Side-chain choices for a minibinder against an L,D-transpeptidase

The chemical problem at this site was how to fit a helix against an uneven mix of aromatic, aliphatic and acidic side chains spread over strands and loops. Burying nonpolar surface generally helps binding, while burying a charge without a partner carries a cost. The target was a gammaproteobacterial L,D-transpeptidase, possibly a single domain of it, and the binder had 64 residues. Every structure and every effect on binding here came from computation, not experiment.

Target sequence: MPIVEIEADWCNELSQPWILVTVATQTLSLITHGQIHQTYSISTSAFGLGCQQDSHKTPTGAHRIKRKIGHAAALGEIFEGRMPLGRCAPIVSLPVQAKQDLILTRIMWLEGLEIGINSGEGVDSYARYIYIHGTQEEGLLGQAASHGCVRMSNTAVVELFDLVNEGTFVYIGH

Starting binder: MSLEEKGIAVMYRVKAKFLLEQYELAKKEGNKEEAEKYRKQLKEVLKEFKEFLERVKNGEPVKF

The two are predicted to dock like this:
Amino acid sequence: MPIVEIEADWCNELSQPWILVTVATQTLSLITHGQIHQTYSISTSAFGLGCQQDSHKTPTGAHRIKRKIGHAAALGEIFEGRMPLGRCAPIVSLPVQAKQDLILTRIMWLEGLEIGINSGEGVDSYARYIYIHGTQEEGLLGQAASHGCVRMSNTAVVELFDLVNEGTFVYIGH
Amino acid sequence: MSLEEKGIAVMYRVKAKFLLEQYELAKKEGNKEEAEKYRKQLKEVLKEFKEFLERVKNGEPVKF
Repeated sequence: MPIVEIEADWCNELSQPWILVTVATQTLSLITHGQIHQTYSISTSAFGLGCQQDSHKTPTGAHRIKRKIGHAAALGEIFEGRMPLGRCAPIVSLPVQAKQDLILTRIMWLEGLEIGINSGEGVDSYARYIYIHGTQEEGLLGQAASHGCVRMSNTAVVELFDLVNEGTFVYIGH
Repeated sequence: MSLEEKGIAVMYRVKAKFLLEQYELAKKEGNKEEAEKYRKQLKEVLKEFKEFLERVKNGEPVKF
């Protein structure tokens, strides 16, 4: 990975959009030019915060969006193995669990930036498949109800996806 | 310090650490052009980080 391309983007990252995930309030804020542009209600892990593989916890610290997947997917379209299936899930607006914790609409796949904390063997957010993604369980947004990922409403995740690029900085904290 | 300010500070620390590691690797490999590039980028990042910390200390907005 050539550092030159990353360094140029990083020098301008805080003038570029970046994402703050605040677990205590279950919100995701898009920040531009040091100001909150938009705040979204989200769900992070019901099991709390943690970086260990198989913990089902939402990892903390500095990340970036490594991959964006789903540019042409329909709102509510189901993904399996990061592949769109061509069919959509019904959205559950009541605050109840659906039968499955489906991945819908868009995927922003996170890579940890803090070696030994959220990057590296046993603690690697990317290898753990930690995403920001749309959810069928929109009625549970605002509550910690996921299994590690950061979940958003389907309209919100489309909006966010269109406002950010691969390389966008993401900080996850309490 | 706010969570937003903490996130920005962590971003600067991660950038500086990465640039320092690349600088040291380039020096070890004898690649003077790459080493000088990373040294300049590290210097700029550290300058920006210092300016950021001063704005936080003075209660100023975190804009850049």

In the starting model, the binder's first helix made most of the contacts, helped by its C-terminal loop. Each round was made from, and compared with, the best design so far, which I call the baseline.

Round 1 was K15V, after which the binder was predicted to bind more loosely. The lysine, on the first helix, had rested against target W10 and C11. Valine is shorter and uncharged, and either difference might have mattered, but the variant could not be placed reliably on the target.

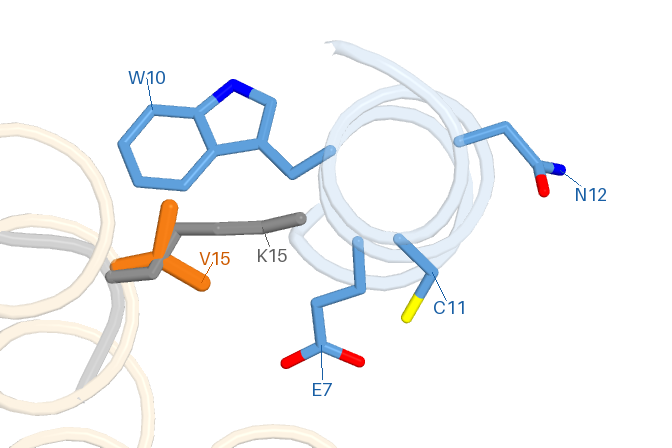
K15V laid onto the earlier design's pose, with the old side chain gray, the new one orange, and target E7, W10, C11 and N12 blue. Only one of the repeated predictions is pictured each time, with dashes for its possible hydrogen bonds; the discussion ignores those that don't recur across predictions.

Round 2 assessed Q22M, K37Q and K63E together, and predicted binding was weaker than the baseline's. Binder Q22 had no consistent partner, K37 on the second helix grazed target I3, and K63 in the terminal loop lay against target Q35. With no dependable model of the new complex, the loss could not be assigned to any one substitution.

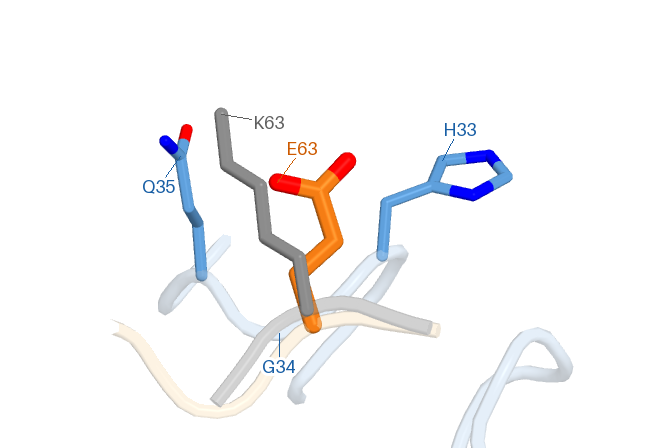
K63E beside target H33, G34 and Q35.

Introducing V10P in round 3 brought a large decline in predicted binding. The valine had leaned on target Y171, and the variant found no convincing binding position. Proline lacks the backbone NH that a helix needs for hydrogen bonding, so it probably distorted the main binding helix.

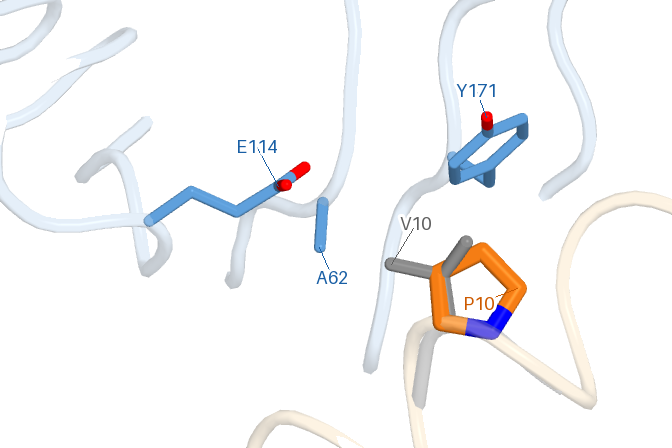
V10P laid onto the earlier design's pose, near target A62, E114 and Y171.

With V14F included in round 4, the binder was expected to fall far short of the baseline. The valine had nestled against target W10 and L113. A phenyl ring may have been too bulky for that space, although the variant's placement was too uncertain to show a clash.

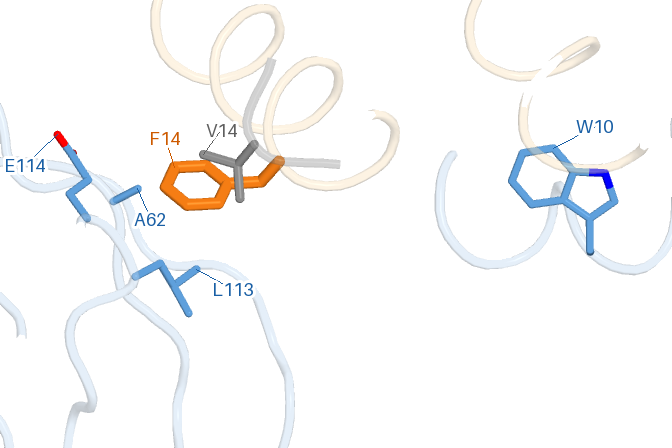
V14F with target W10, A62, L113 and E114.

Round 5, E4L, was flagged as a gain in predicted affinity. Near the start of the first helix, the glutamate had touched target W18 and I31, and leucine kept both while adding target L20. A hydrocarbon side chain presumably suited this nonpolar strand surface better than a carboxylate. Farther along, binder V14 reached target E114, and binder K15 formed a salt bridge with target E13. This became the baseline.

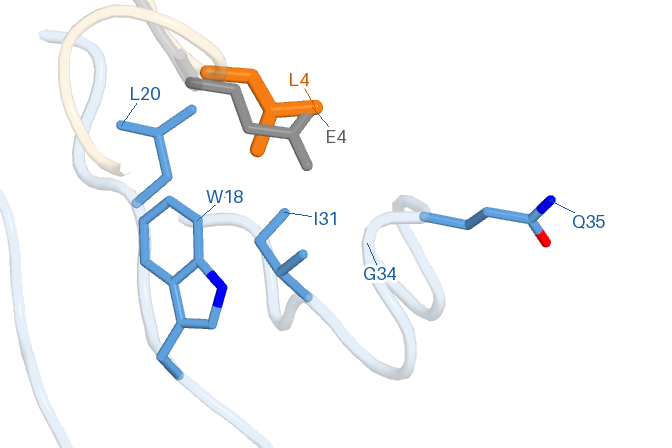
E4L with target W18, L20 and I31.

After L3I in round 6, the binder was predicted to bind about as before. Isoleucine met the same target residues as leucine, L20, T22 and G173, as might be expected of an isomer. The salt bridge from binder K15 to target E13 disappeared without evident cost. The baseline stayed as it was.

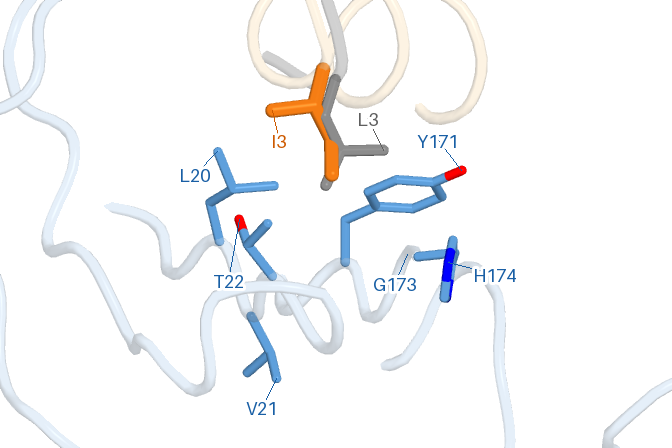
L3I with target L20, T22 and G173.

When L3W, Q22M and F64W were assessed in round 7, computed binding was far weaker than the baseline's. Binder L3 had covered target L20, T22 and G173, binder F64 had lain against target L14, S15 and G34, and binder Q22 had just brushed target V4. Either tryptophan could have crowded its site, but there was no trustworthy pose to check.

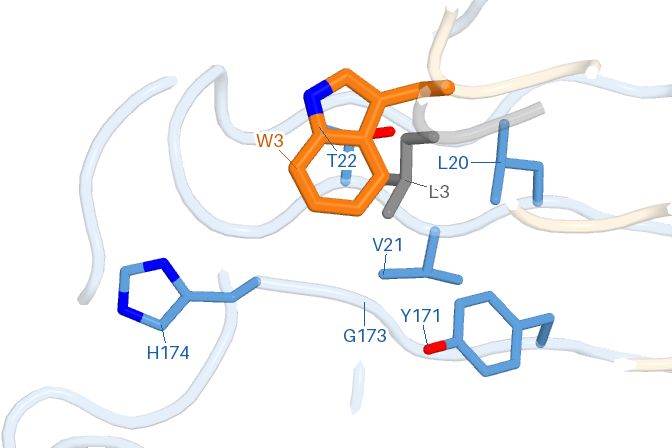
L3W with target L20, T22, Y171 and G173.

Round 8 introduced L4E, I8L and M11T, and the result was a steep drop in predicted binding. All three original side chains had touched target W18, and binder I8 and M11 also shared target L14. No reliable complex emerged. Undoing round 5 probably contributed, but the effects of the other two substitutions could not be separated.

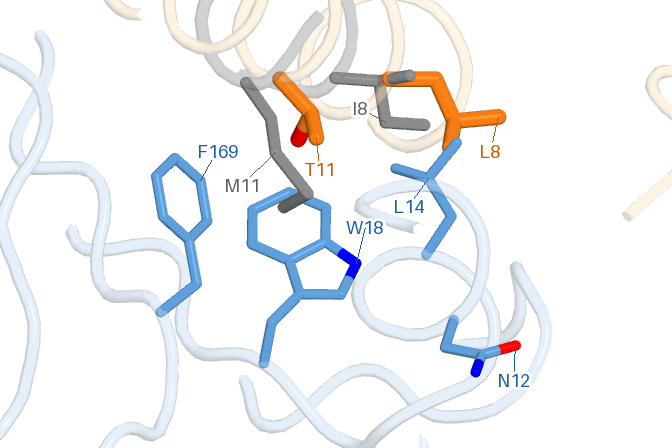
M11T and I8L with target L14, W18 and F169.

With L3I, Q22R and E24K in round 9, the binder was expected to outbind the baseline. Binder I3 kept the leucine's contacts and added target H174. Binder position 22 still only skimmed target V4, and position 24 had no lasting contact before or after. L3I alone had made little difference, so the contacts did not readily explain the gain. Added positive charge may have suited the acidic target. All three substitutions were carried forward.

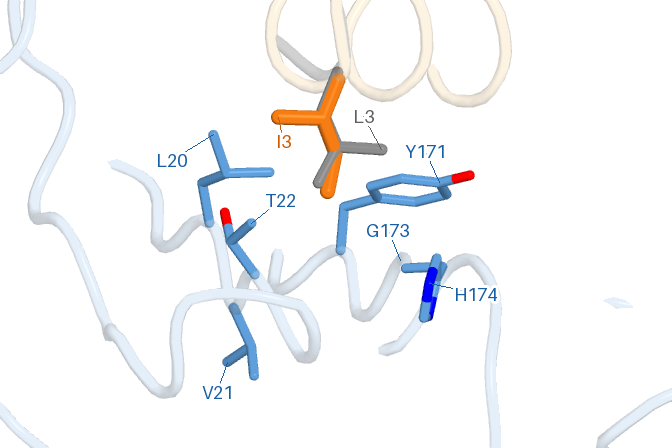
L3I with target L20, T22, G173 and H174.

Round 10, E21G, registered as essentially flat in predicted affinity. The glutamate on the first helix had rested on target I3, and glycine gave up that contact, suggesting that it contributed little. The substitution was not kept.

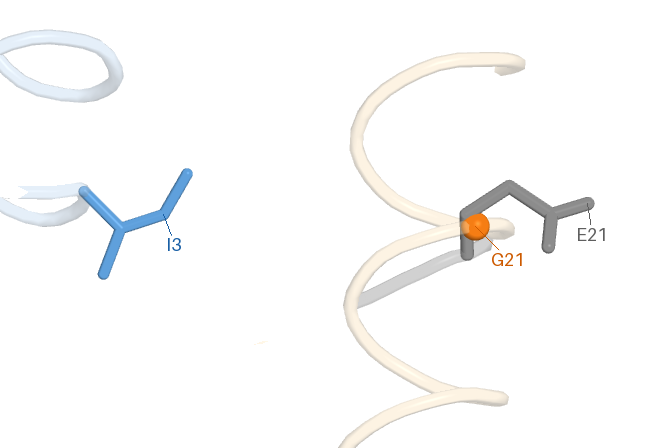
E21G beside target I3.

After M11Y in round 11, the binder was predicted to bind more tightly. Methionine had contacted target C11, L14 and F169, and tyrosine retained these while also reaching target W10. Its broad ring plausibly filled this partly aromatic patch better. Elsewhere, binder R13 gained a salt bridge with target E114, while binder Y12 lost contact with target L14. M11Y joined the baseline.

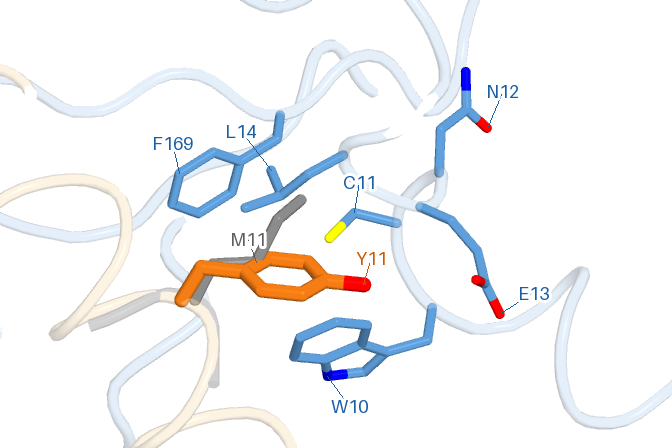
M11Y with target W10, C11, L14 and F169.

Round 12 assessed E34Q, which was computed to bind about as strongly as the baseline. This second-helix glutamate had only grazed target P2, and glutamine had no regular partner, so there was apparently little to lose. The baseline kept E34.

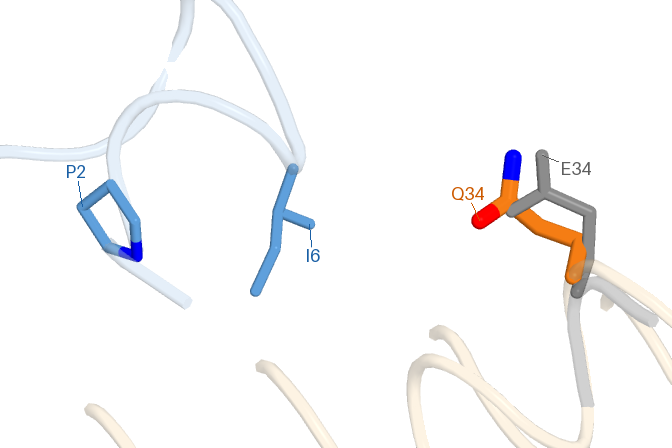
E34Q near target P2 and I6.

Introducing G7I in round 13 gave a large fall in predicted binding. The glycine had sat just within reach of target W18, F169 and Y171, and the variant could not be positioned with confidence. Having no side chain there probably let the first helix approach those rings closely, so light contact need not mean spare room.

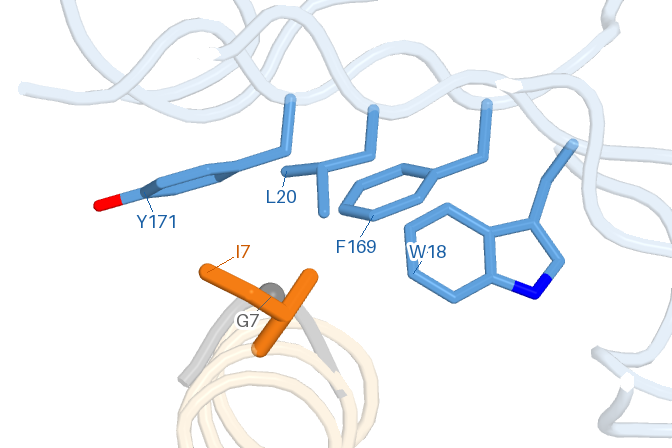
G7I with target W18, L20, F169 and Y171.

Carrying K6R, I8M and F64Y in round 14, the binder was predicted to trail the baseline by a wide margin. Binder K6 had brushed target Y171, binder I8 had sat on target L14 and W18, and binder F64 had met target L14, H33 and G34. Each swap was chemically modest, yet together they left no credible pose, and the cause remained unclear.

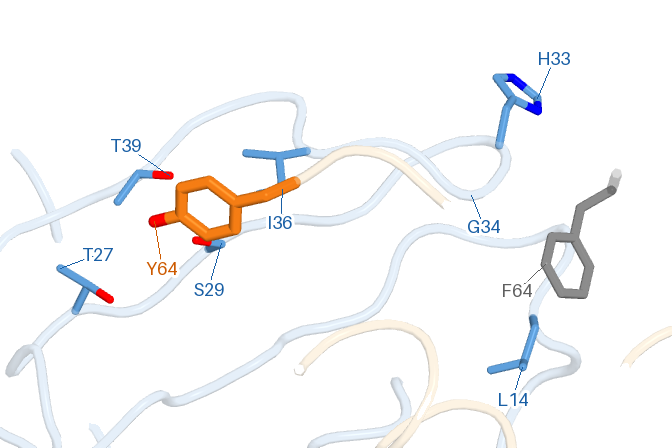
F64Y laid onto the earlier design's pose, near target L14, H33 and G34.

Round 15 combined L4W, Y11R and V14L, and predicted affinity was flagged as sharply down. Binder position 4 lost target W18, and position 14 exchanged target E114 for W10. The arginine hydrogen-bonded to the backbone of target E13, L14 and Q16, but gave up the tyrosine's contacts with target W10 and C11. The binder shifted, both salt bridges broke, and binder I8 left target L14. The new hydrogen bonds and a few contacts gained elsewhere apparently could not compensate.

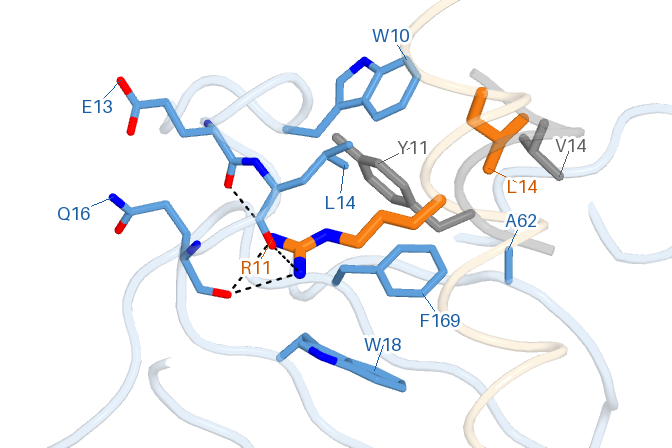
Y11R and V14L with target W10, E13, L14, Q16, W18 and F169.

After V10K in round 16, modelled binding was much as before. Lysine kept the valine's contact with target Y171 and formed a salt bridge with target E114, but binder R13 lost its bridge to that same glutamate. One ion pair seemed simply to replace another, and V10 was retained.

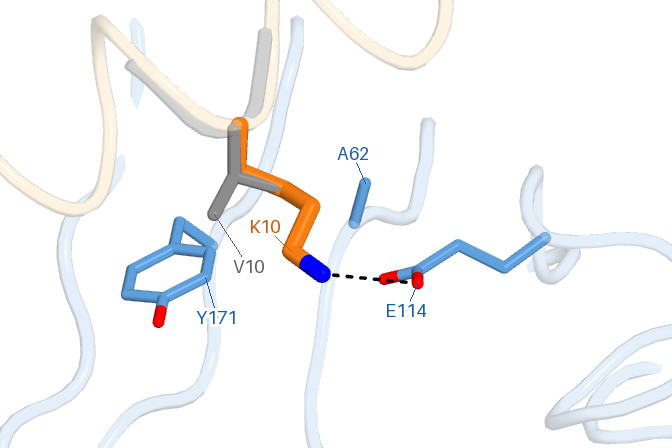
V10K with target A62, E114 and Y171.

Assessed in round 17, the I3H variant was predicted to bind far less strongly than the baseline. The isoleucine had fitted against target L20, T22 and G173, whereas the variant had no well-defined placement. A flat, polar ring was probably a poor match for a spot that had accepted leucine and isoleucine.

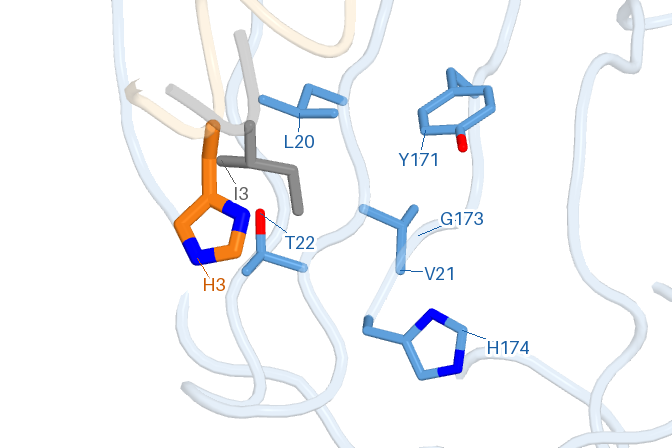
I3H with target L20, T22 and G173.

Round 18 introduced K15V, E34F and Q41F, which produced a large decline in computed binding. Valine still touched target W10 but could not pair with target E13, and the bridge from binder R13 to target E114 also went. On the second helix, binder F34 settled on target V4 and binder F41 only skimmed target C11. The lost ion pairs may have outweighed these contacts and a new hydrogen bond from binder Y11 to the backbone of target N12.

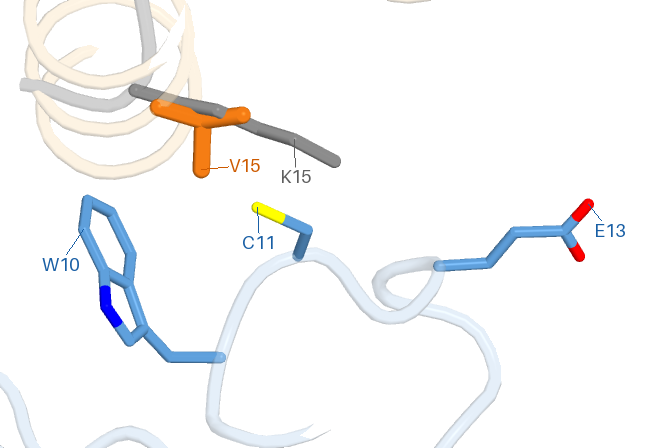
K15V with target W10, C11 and E13.

With I3N, V14I and F64L in round 19, the binder was expected to underperform the baseline. Binder position 3 lost target T22 and position 64 lost target H33, while position 14 added target W10 and binder K6 settled against target Y171. Thinner packing at binder positions 3 and 64 was a plausible cause, but none of these substitutions was tried alone.

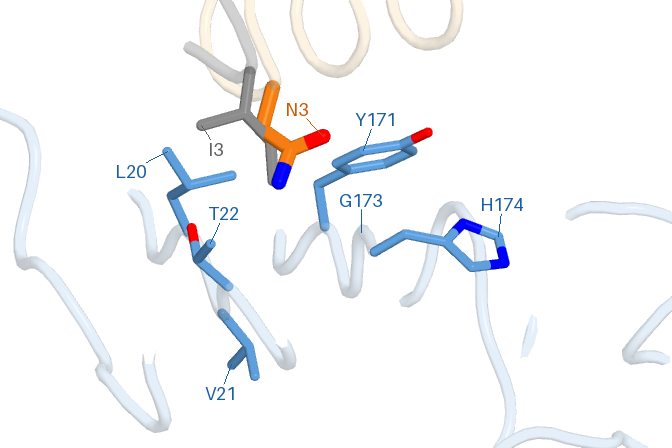
I3N with target L20, T22 and G173.

The best design was therefore the one from round 11, carrying L3I, E4L, M11Y, Q22R and E24K. It was predicted to bind far better than the starting binder, with a confidently modelled interface.

Final binder: MSILEKGIAVYYRVKAKFLLERYKLAKKEGNKEEAEKYRKQLKEVLKEFKEFLERVKNGEPVKF

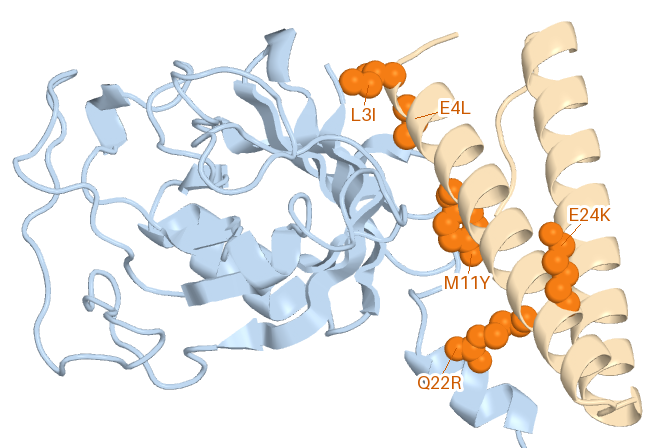
The final complex, with the target pale blue, the binder pale orange, and side chains that differ from the start shown as orange spheres.

Overall, the predictions favored an unbroken first helix with a closely fitted nonpolar face. That meant leucine or isoleucine at binder position 3 against target L20 and T22, leucine at 4 against target W18, L20 and I31, and tyrosine at 11 against target W10, C11, L14 and F169. They favored staying small elsewhere on that face, with glycine at 7 and valine at 14. Binder I8, F18 and F64 completed the packing, though none was varied alone. Lysine at binder position 15 paired with target E13, and a positive residue at either 13 or 10 could serve target E114, with no predicted benefit from having both.

The choices to avoid in the binder, according to the predictions, were histidine at 3, glutamate at 4, isoleucine at 7, proline at 10, phenylalanine at 14 and valine at 15. Tryptophan at 3, 4 or 64 and arginine at 11 appeared only in combinations that fared poorly, so the case against each was less certain.